# Editing a minibinder against a transglycosylase SLT domain protein

The starting design was a 75-residue minibinder with four helices, set against a transglycosylase SLT domain-containing protein from Candidatus Saccharibacteria.

Target: MRPALLKPKVAAVEAHTSASPKAAVEAAGADVCEGFRPLVAKYDWNVDIAMAVMKAESGCRTNTLGRNTNGTNDAGLFQVNSIHDTTDRRYQPEHNVALAYKIYAARSKWDSSGWKAWSVCLNGKVKCY

Starting binder: QTERERRIARRVRKLLLLLRLMPEEDLEVVGEAIELLADTESPEEVLAAVMTIVMMRLADEGDDNEEAIERILAQ

Nothing was tested at the bench: all structures and effects on binding were computed predictions.

The binder's third helix lay along a helical stretch of the target running from Lys102 to Trp110, and also reached the target's Ile83 and His84. The first and fourth helices touched the Trp110 end of that stretch, while the second helix and the following loop met the target's Asn70 and Thr72. Each round was built on the best design so far, called the parent, and compared with it.

## Trp110 and the flank at Asn70 and Ile83

Round 1 made M51L in the third helix, where the binder's Met51 rested on the target's Trp110. The edit was predicted to be helpful, and the variant became the parent. Leu51 kept that contact while the binder settled differently, bringing its Thr40 against the target's Asn70 and taking its Thr52 off His84. Leucine, being less flexible, may have offered the indole ring a better-defined surface.

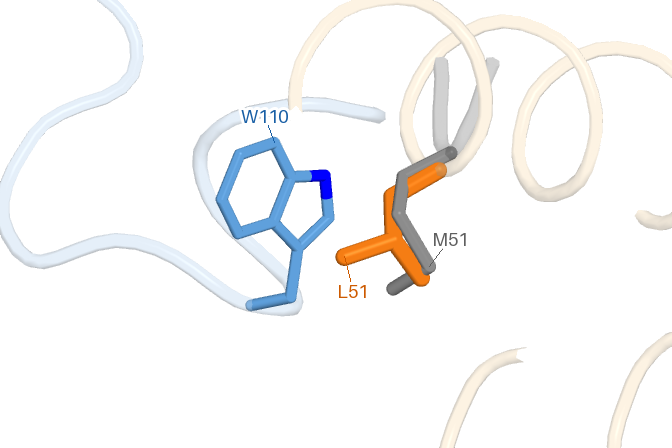
M51L beside the target's Trp110, with the old side chain gray, the new one orange and target residues blue. Dashes in these pictures mark polar contacts in a single prediction; a bond that most other predictions lack is treated as absent in the text.

Round 2 combined L36D, T40I and D63E. The binder's Leu36 had touched the target's Thr72 and Thr40 its Asn70, while Asp63 made no lasting contact. The set was predicted to be very harmful. Asp36 left Thr72 and formed a backbone hydrogen bond with Asn70; Ile40 stayed against Asn70, but the binder's Glu41 lost its hydrogen bond there. Trading nonpolar packing for a charge may have contributed.

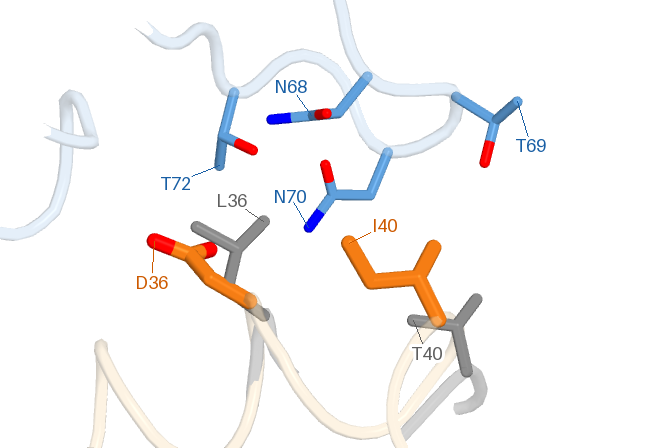
L36D and T40I near the target's Asn70 and Thr72.

In round 3, A33F enlarged a second-helix alanine that lay against the target's Ile83. The prediction marked it as harmful. Phe33 still met Ile83, and the hydrogen bond to the target's Asn70 passed from the binder's Glu41 to Thr40. The ring perhaps needed more room than this spot allowed.

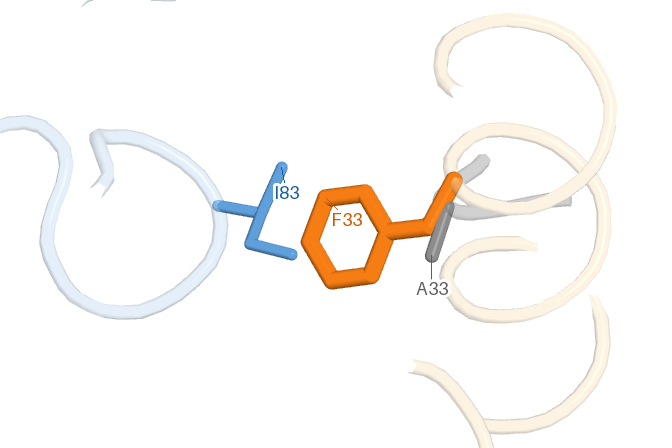
A33F next to the target's Ile83.

Round 4 brought A33I, T52G and E61K. The binder's Ala33 had contacted the target's Ile83 and Thr52 its Ile103; Glu61 had no regular partner. Together they were predicted to be harmful. Ile33 only grazed Ile83, and Gly52 left Ile103, just brushing the target's Ala106 and Trp110. Glycine removes packing surface and loosens helices, which could have outweighed new contacts from the binder's Leu37 to Asn70 and Ile53 to His84.

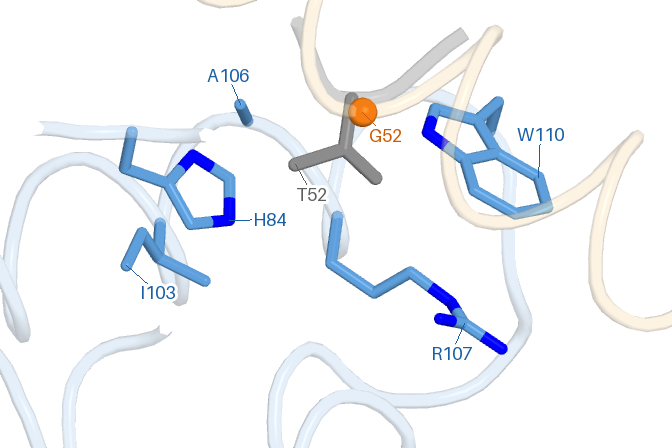
T52G with the target's Ile103, Ala106 and Trp110.

## The helix bearing Lys109 and its surroundings

A48Y, L58Y and L73D made up round 5. The binder's Ala48 had sat against the target's Trp110 and Leu73 against its Lys109, with Leu58 outside the interface. The predicted effect was severely harmful. Tyr48 remained on Trp110, Tyr58 found no partner, and Asp73 let go of Lys109. Crowding at position 48 and lost packing at 73 were both plausible causes.

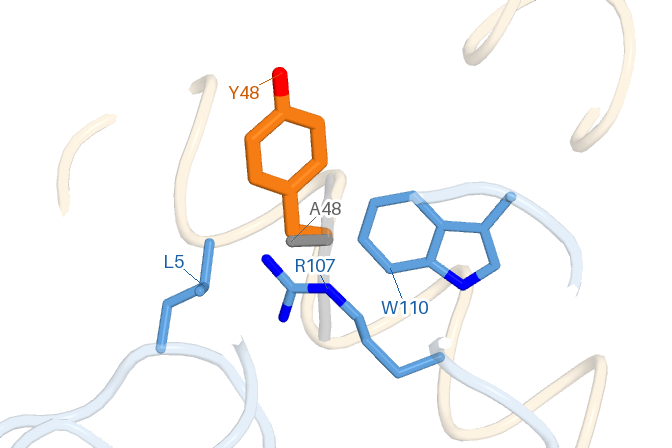
A48Y near the target's Arg107 and Trp110.

Round 6 applied L37R, E41D and M55F. In the parent, Leu37 touched the target's Ile83, Glu41 hydrogen-bonded to its Asn70, and Met55 covered its Ala106 and Lys109. This combination was predicted to be strongly harmful. Arg37 exchanged Ile83 for a hydrogen bond to the target's Asn81, and Asp41 kept the Asn70 bond. Phe55 extended its contacts to Trp110, but the binder's Leu73 came off Lys109. The new interactions apparently did not repay the lost nonpolar packing.

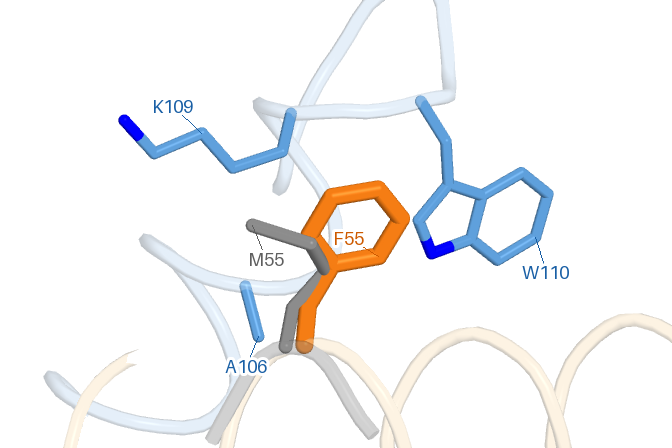
M55F alongside the target's Ala106, Lys109 and Trp110.

For round 7 the edits were R11G, L36Q and E61F. The binder's Arg11 had leaned on the target's Trp110 and formed a salt bridge with its Asp111; Leu36 had met Thr72, and Glu61 was unengaged. They proved very harmful in the prediction. The binder moved, Gly11 and Phe61 held no contacts, and Gln36 only skimmed the target's Asn70, Thr72 and Ile83. Losing an arginine that supplied both packing and charge pairing was a likely contributor.

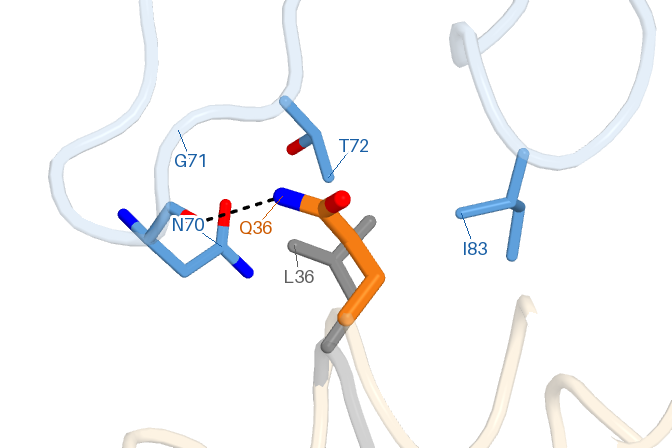
L36Q among the target's Asn70, Thr72 and Ile83.

Round 8 made L73D alone, replacing the fourth-helix leucine that lay on the target's Lys109. It was predicted to be harmful. Asp73 did not pair with the lysine, and the binder's Thr40 left Asn70; new hydrogen bonds from its Lys14 to the Lys109 backbone and Thr52 to Trp110 did not compensate. Leucine had probably been using the lysine's hydrocarbon stem. The milder loss suggested that the other edits in round 5 had added harm.

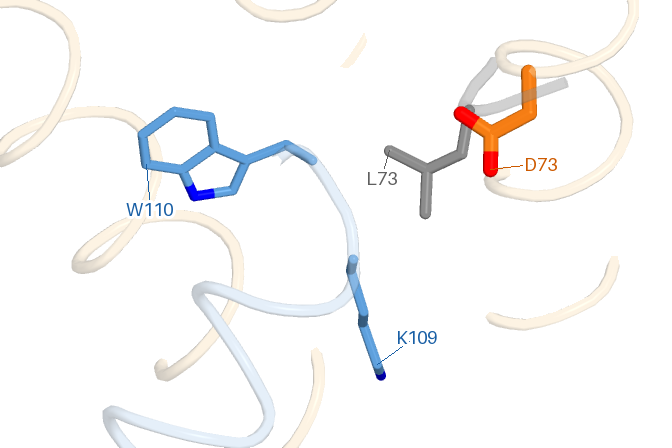
L73D near the target's Lys109 and Trp110.

Round 9 joined R11E, L36F and L58I. The binder's Arg11 had engaged the target's Trp110 and Asp111, Leu36 its Thr72, and Leu58 nothing consistently. The modelled result was harmful. Glu11 lost the salt bridge and scarcely reached Trp110, while Phe36 kept Thr72 and added a backbone hydrogen bond with Asn70. The binder repositioned, its Thr52 meeting His84, Met55 meeting Trp110, and Thr40 replacing Glu41 at Asn70. An acid facing Asp111 may have outweighed those gains.

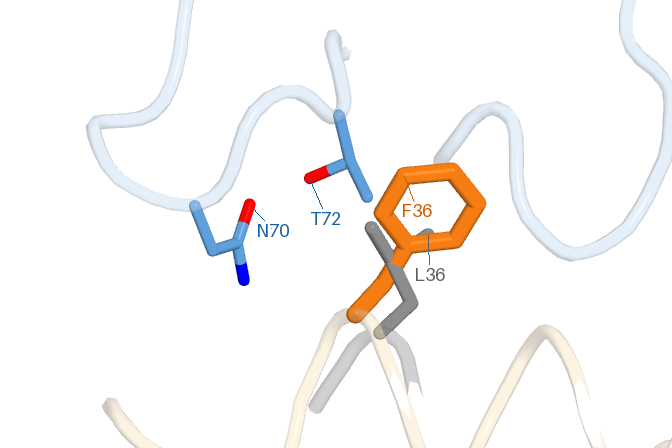
L36F beside the target's Asn70 and Thr72.

## The pocket around Ile103 and the neighbouring surface

In round 10, M56R replaced the binder methionine nestled among the target's His84, Lys102 and Ile103. This edit was predicted to be highly harmful. No reliable binding arrangement emerged, so the new contacts could not be read. A positive charge presumably suited neither the nonpolar Ile103 nor the nearby Lys102.

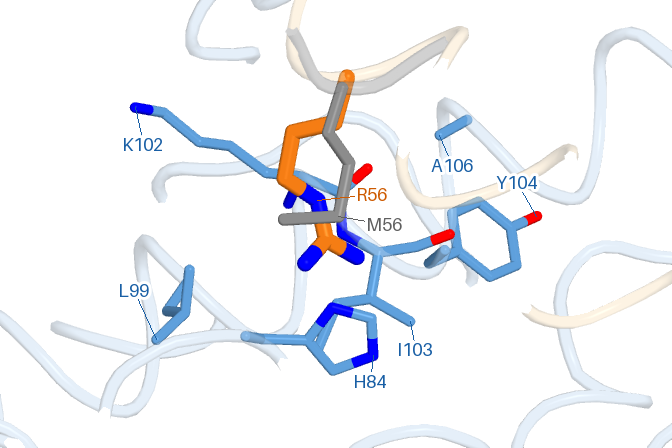
M56R laid onto the parent's pose, with the target's His84, Lys102 and Ile103.

Round 11 used E41D, L51M and M56V. The binder's Glu41 had bonded to the target's Asn70, Leu51 had touched Trp110, and Met56 had spanned His84, Lys102 and Ile103. The trio came out as harmful in the model. Asp41 lost its bond, Met51 stayed on Trp110, and Val56 reached only Ile103. The binder's Thr52 also left Ile103, though Ile53 gained His84. Valine may have underfilled the pocket, but undoing round 1 could also explain the loss.

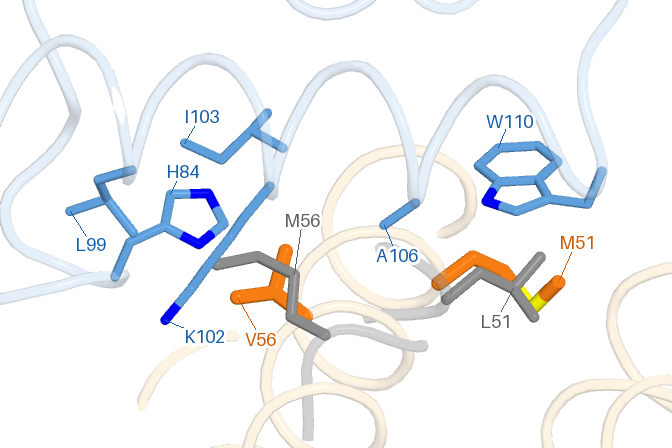
M56V and L51M with the target's His84, Lys102, Ile103 and Trp110.

E66I, in round 12, changed a fourth-helix glutamate with no lasting hold on the target. It was predicted to be harmless, bringing no gain, and the parent stayed. Ile66 was equally unengaged, and a hydrogen bond that appeared between the binder's Thr52 and the target's Trp110 made no evident difference.

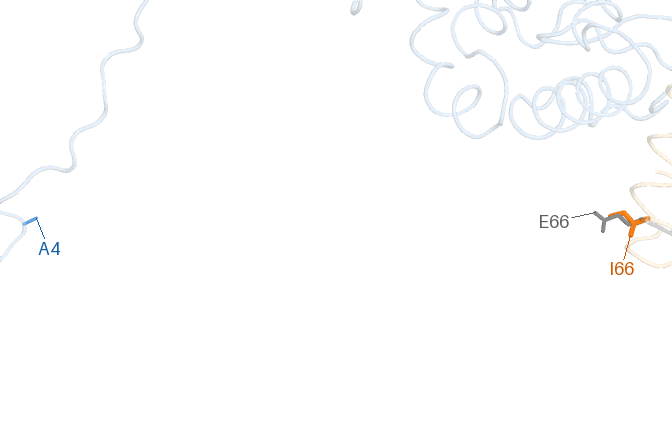
E66I with the target's Ala4.

Round 13 introduced A48L, L51K and E61S. The binder's Ala48 and Leu51 had both rested on the target's Trp110, while Glu61 lay clear. The prediction was that these were very harmful. Leu48 and Lys51 still touched Trp110, and Leu48 reached the target's Arg107, but the binder's Arg11 lost both Trp110 and Asp111, and Thr52 lost Ile103. Added bulk and charge around the tryptophan may have displaced the arginine.

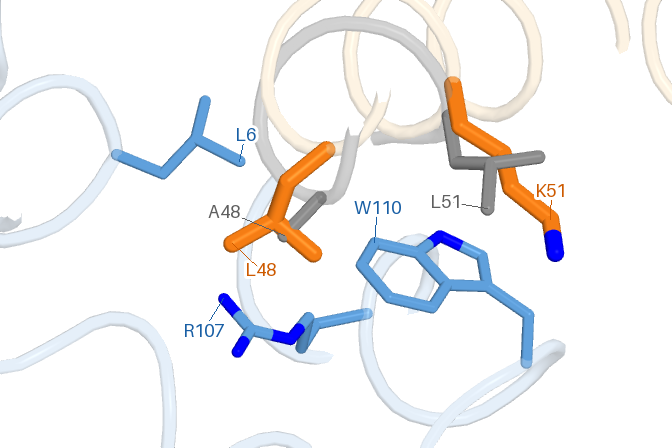
A48L and L51K near the target's Arg107 and Trp110.

Round 14 made T52D, M56I and D63P. The binder's Thr52 had contacted the target's Ile103, and Met56 its His84, Lys102 and Ile103; Asp63 sat in a loop without a partner. The set was predicted to be helpful, and all three edits entered the new parent. Asp52 lay against the target's Arg107, formed a salt bridge with it and hydrogen-bonded to Trp110. Ile56 kept Lys102 and Ile103 and exchanged His84 for Ala106. Pro63 stayed unengaged, and the binder's Thr40 loosened from Asn70. Charge pairing beside compact nonpolar packing was a plausible explanation, though no edit was tested alone.

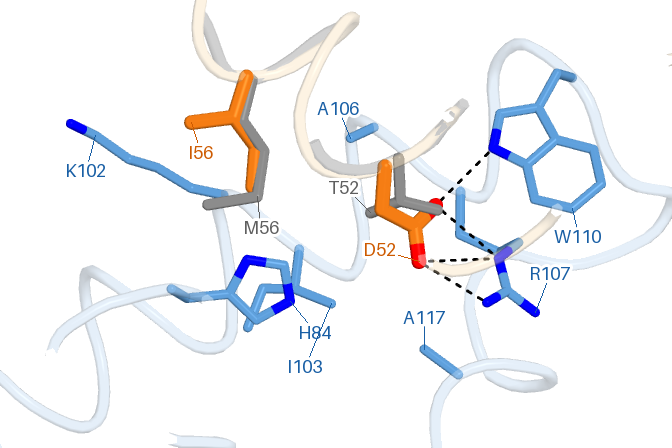
T52D and M56I with the target's Lys102, Ile103, Ala106, Arg107 and Trp110.

## The rim and the positions behind it

Round 15 shortened the binder's Glu66, still free of the target, with E66A. The edit was predicted to be harmless and was not kept. Ala66 made no contact either, suggesting, as isoleucine had, that this position mattered little.

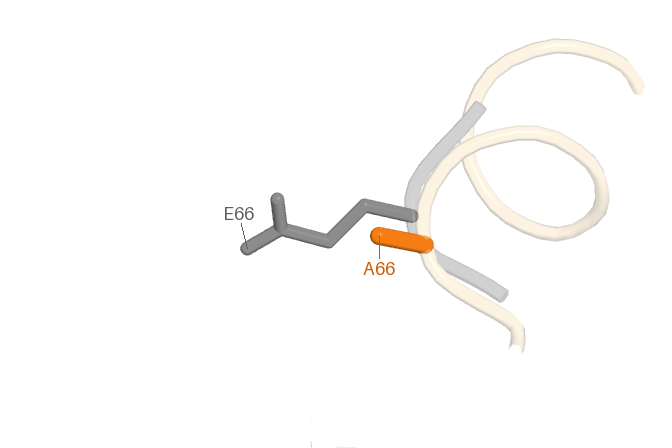
E66A, with no target residue close enough to draw.

T40W, E41R and A48L formed round 16. The binder's Thr40 had grazed the target's Asn70, Glu41 had hydrogen-bonded to it, and Ala48 had met Trp110. Their predicted effect was severely harmful. Trp40 lay against the target's Asn68 and Asn70, and the binder's Leu36 gained a backbone hydrogen bond with Asn70, but Arg41 lost contact. Leu48 remained on Trp110. Every enlargement of Ala48 had now accompanied a large loss, hinting at tight space, although always alongside other edits.

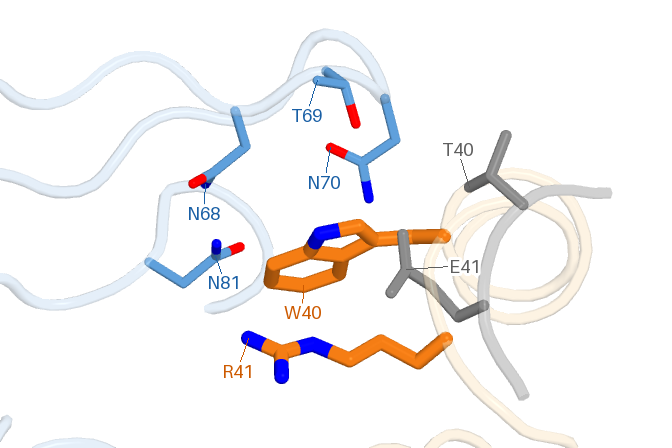
T40W and E41R near the target's Asn68, Asn70 and Asn81.

Round 17 placed A9E in the first helix, where the binder's alanine did not engage the target. The model rated it harmless, and it was not adopted. Glu9 also stayed clear, probably leaving its charge in solvent.

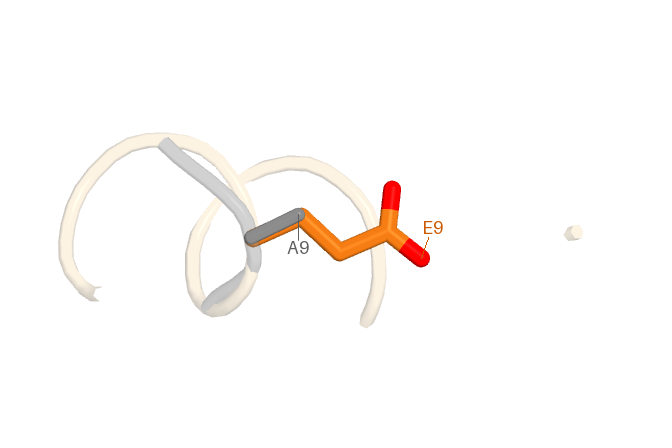
A9E, with no target residue within drawing range.

Round 18 grouped V29E, M55V and N65S. Of the old binder residues, only Met55 held the target, at Ala106 and Lys109. The edits were predicted to be harmless overall, and the parent was retained. Val55 preserved both contacts, so a smaller nonpolar side chain seemed sufficient. The binder's Leu37 gained the target's Ile83, while Thr40 touched Thr69 and took over the Asn70 hydrogen bond from Glu41.

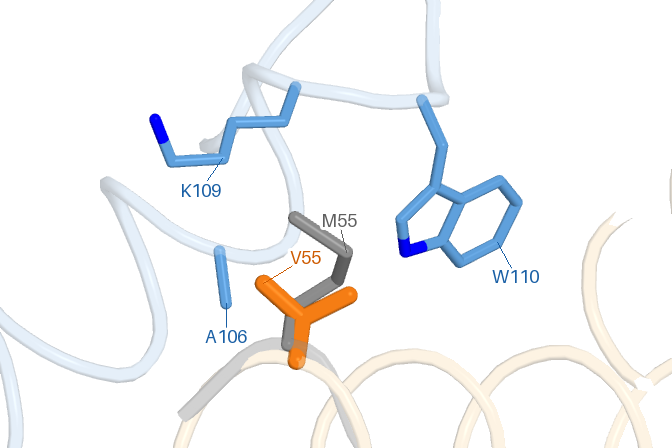
M55V with the target's Ala106, Lys109 and Trp110.

In round 19, V50S altered a third-helix valine that had no persistent target contact. Predicted to be harmless but no improvement, it was not carried forward. Ser50 likewise stayed out of the interface, which probably explained the indifference.

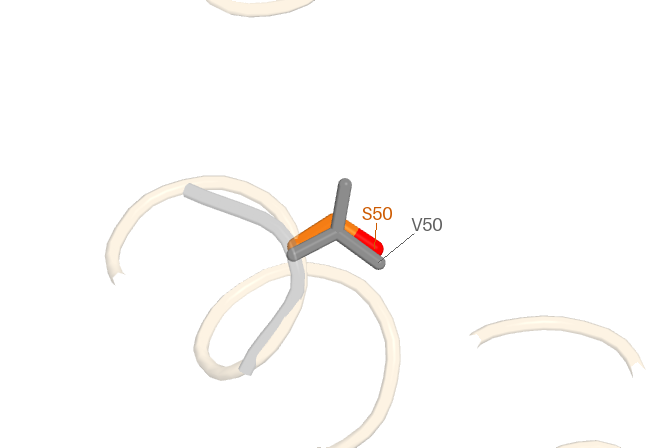
V50S, with no target residue near enough to show.

## What the target wanted

The best design came from round 14 and carried M51L, T52D, M56I and D63P. It was predicted to bind far better than the start, with a confidently modelled interface.

Final binder: QTERERRIARRVRKLLLLLRLMPEEDLEVVGEAIELLADTESPEEVLAAVLDIVMIRLADEGPDNEEAIERILAQ

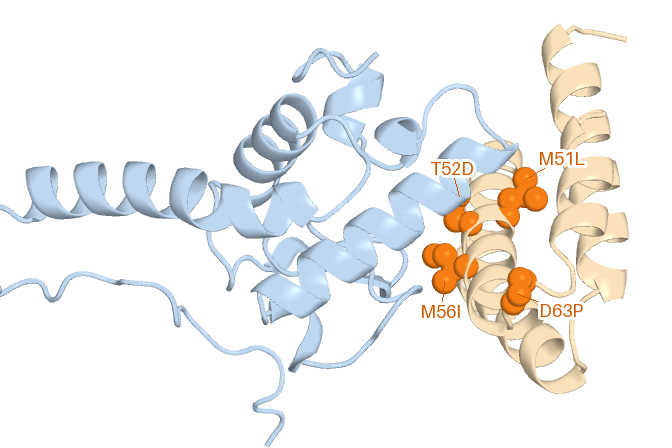
The final complex, with the target pale blue, the binder pale orange and side chains that differ from the start as orange spheres.

The predictions favored a third helix fitted closely to the target's Lys102 to Trp110 stretch. Around Trp110, they preferred a small residue at binder position 48, leucine at 51, and arginine at 11 to pair with Asp111. Aspartate at 52, facing Arg107, and isoleucine at 56, over Ile103, were favored as part of one set. Methionine or valine at 55 and leucine at 73 supplied nonpolar cover for Lys109.

On the flank, the best design kept a small Ala33, with Leu36 on the target's Thr72, and Leu37 and Glu41 at its Asn70. The binder's Ile53 on Ile83 and Asp60 paired with Lys102 remained but were never varied. Binder positions 9, 50 and 66 tolerated the edits tried.

The clearest things to avoid, as predicted from single edits, were arginine at 56, aspartate at 73 and phenylalanine at 33. Combined edits also argued against bulk at 48, removing Arg11, and placing charges at 36, 37 or 51.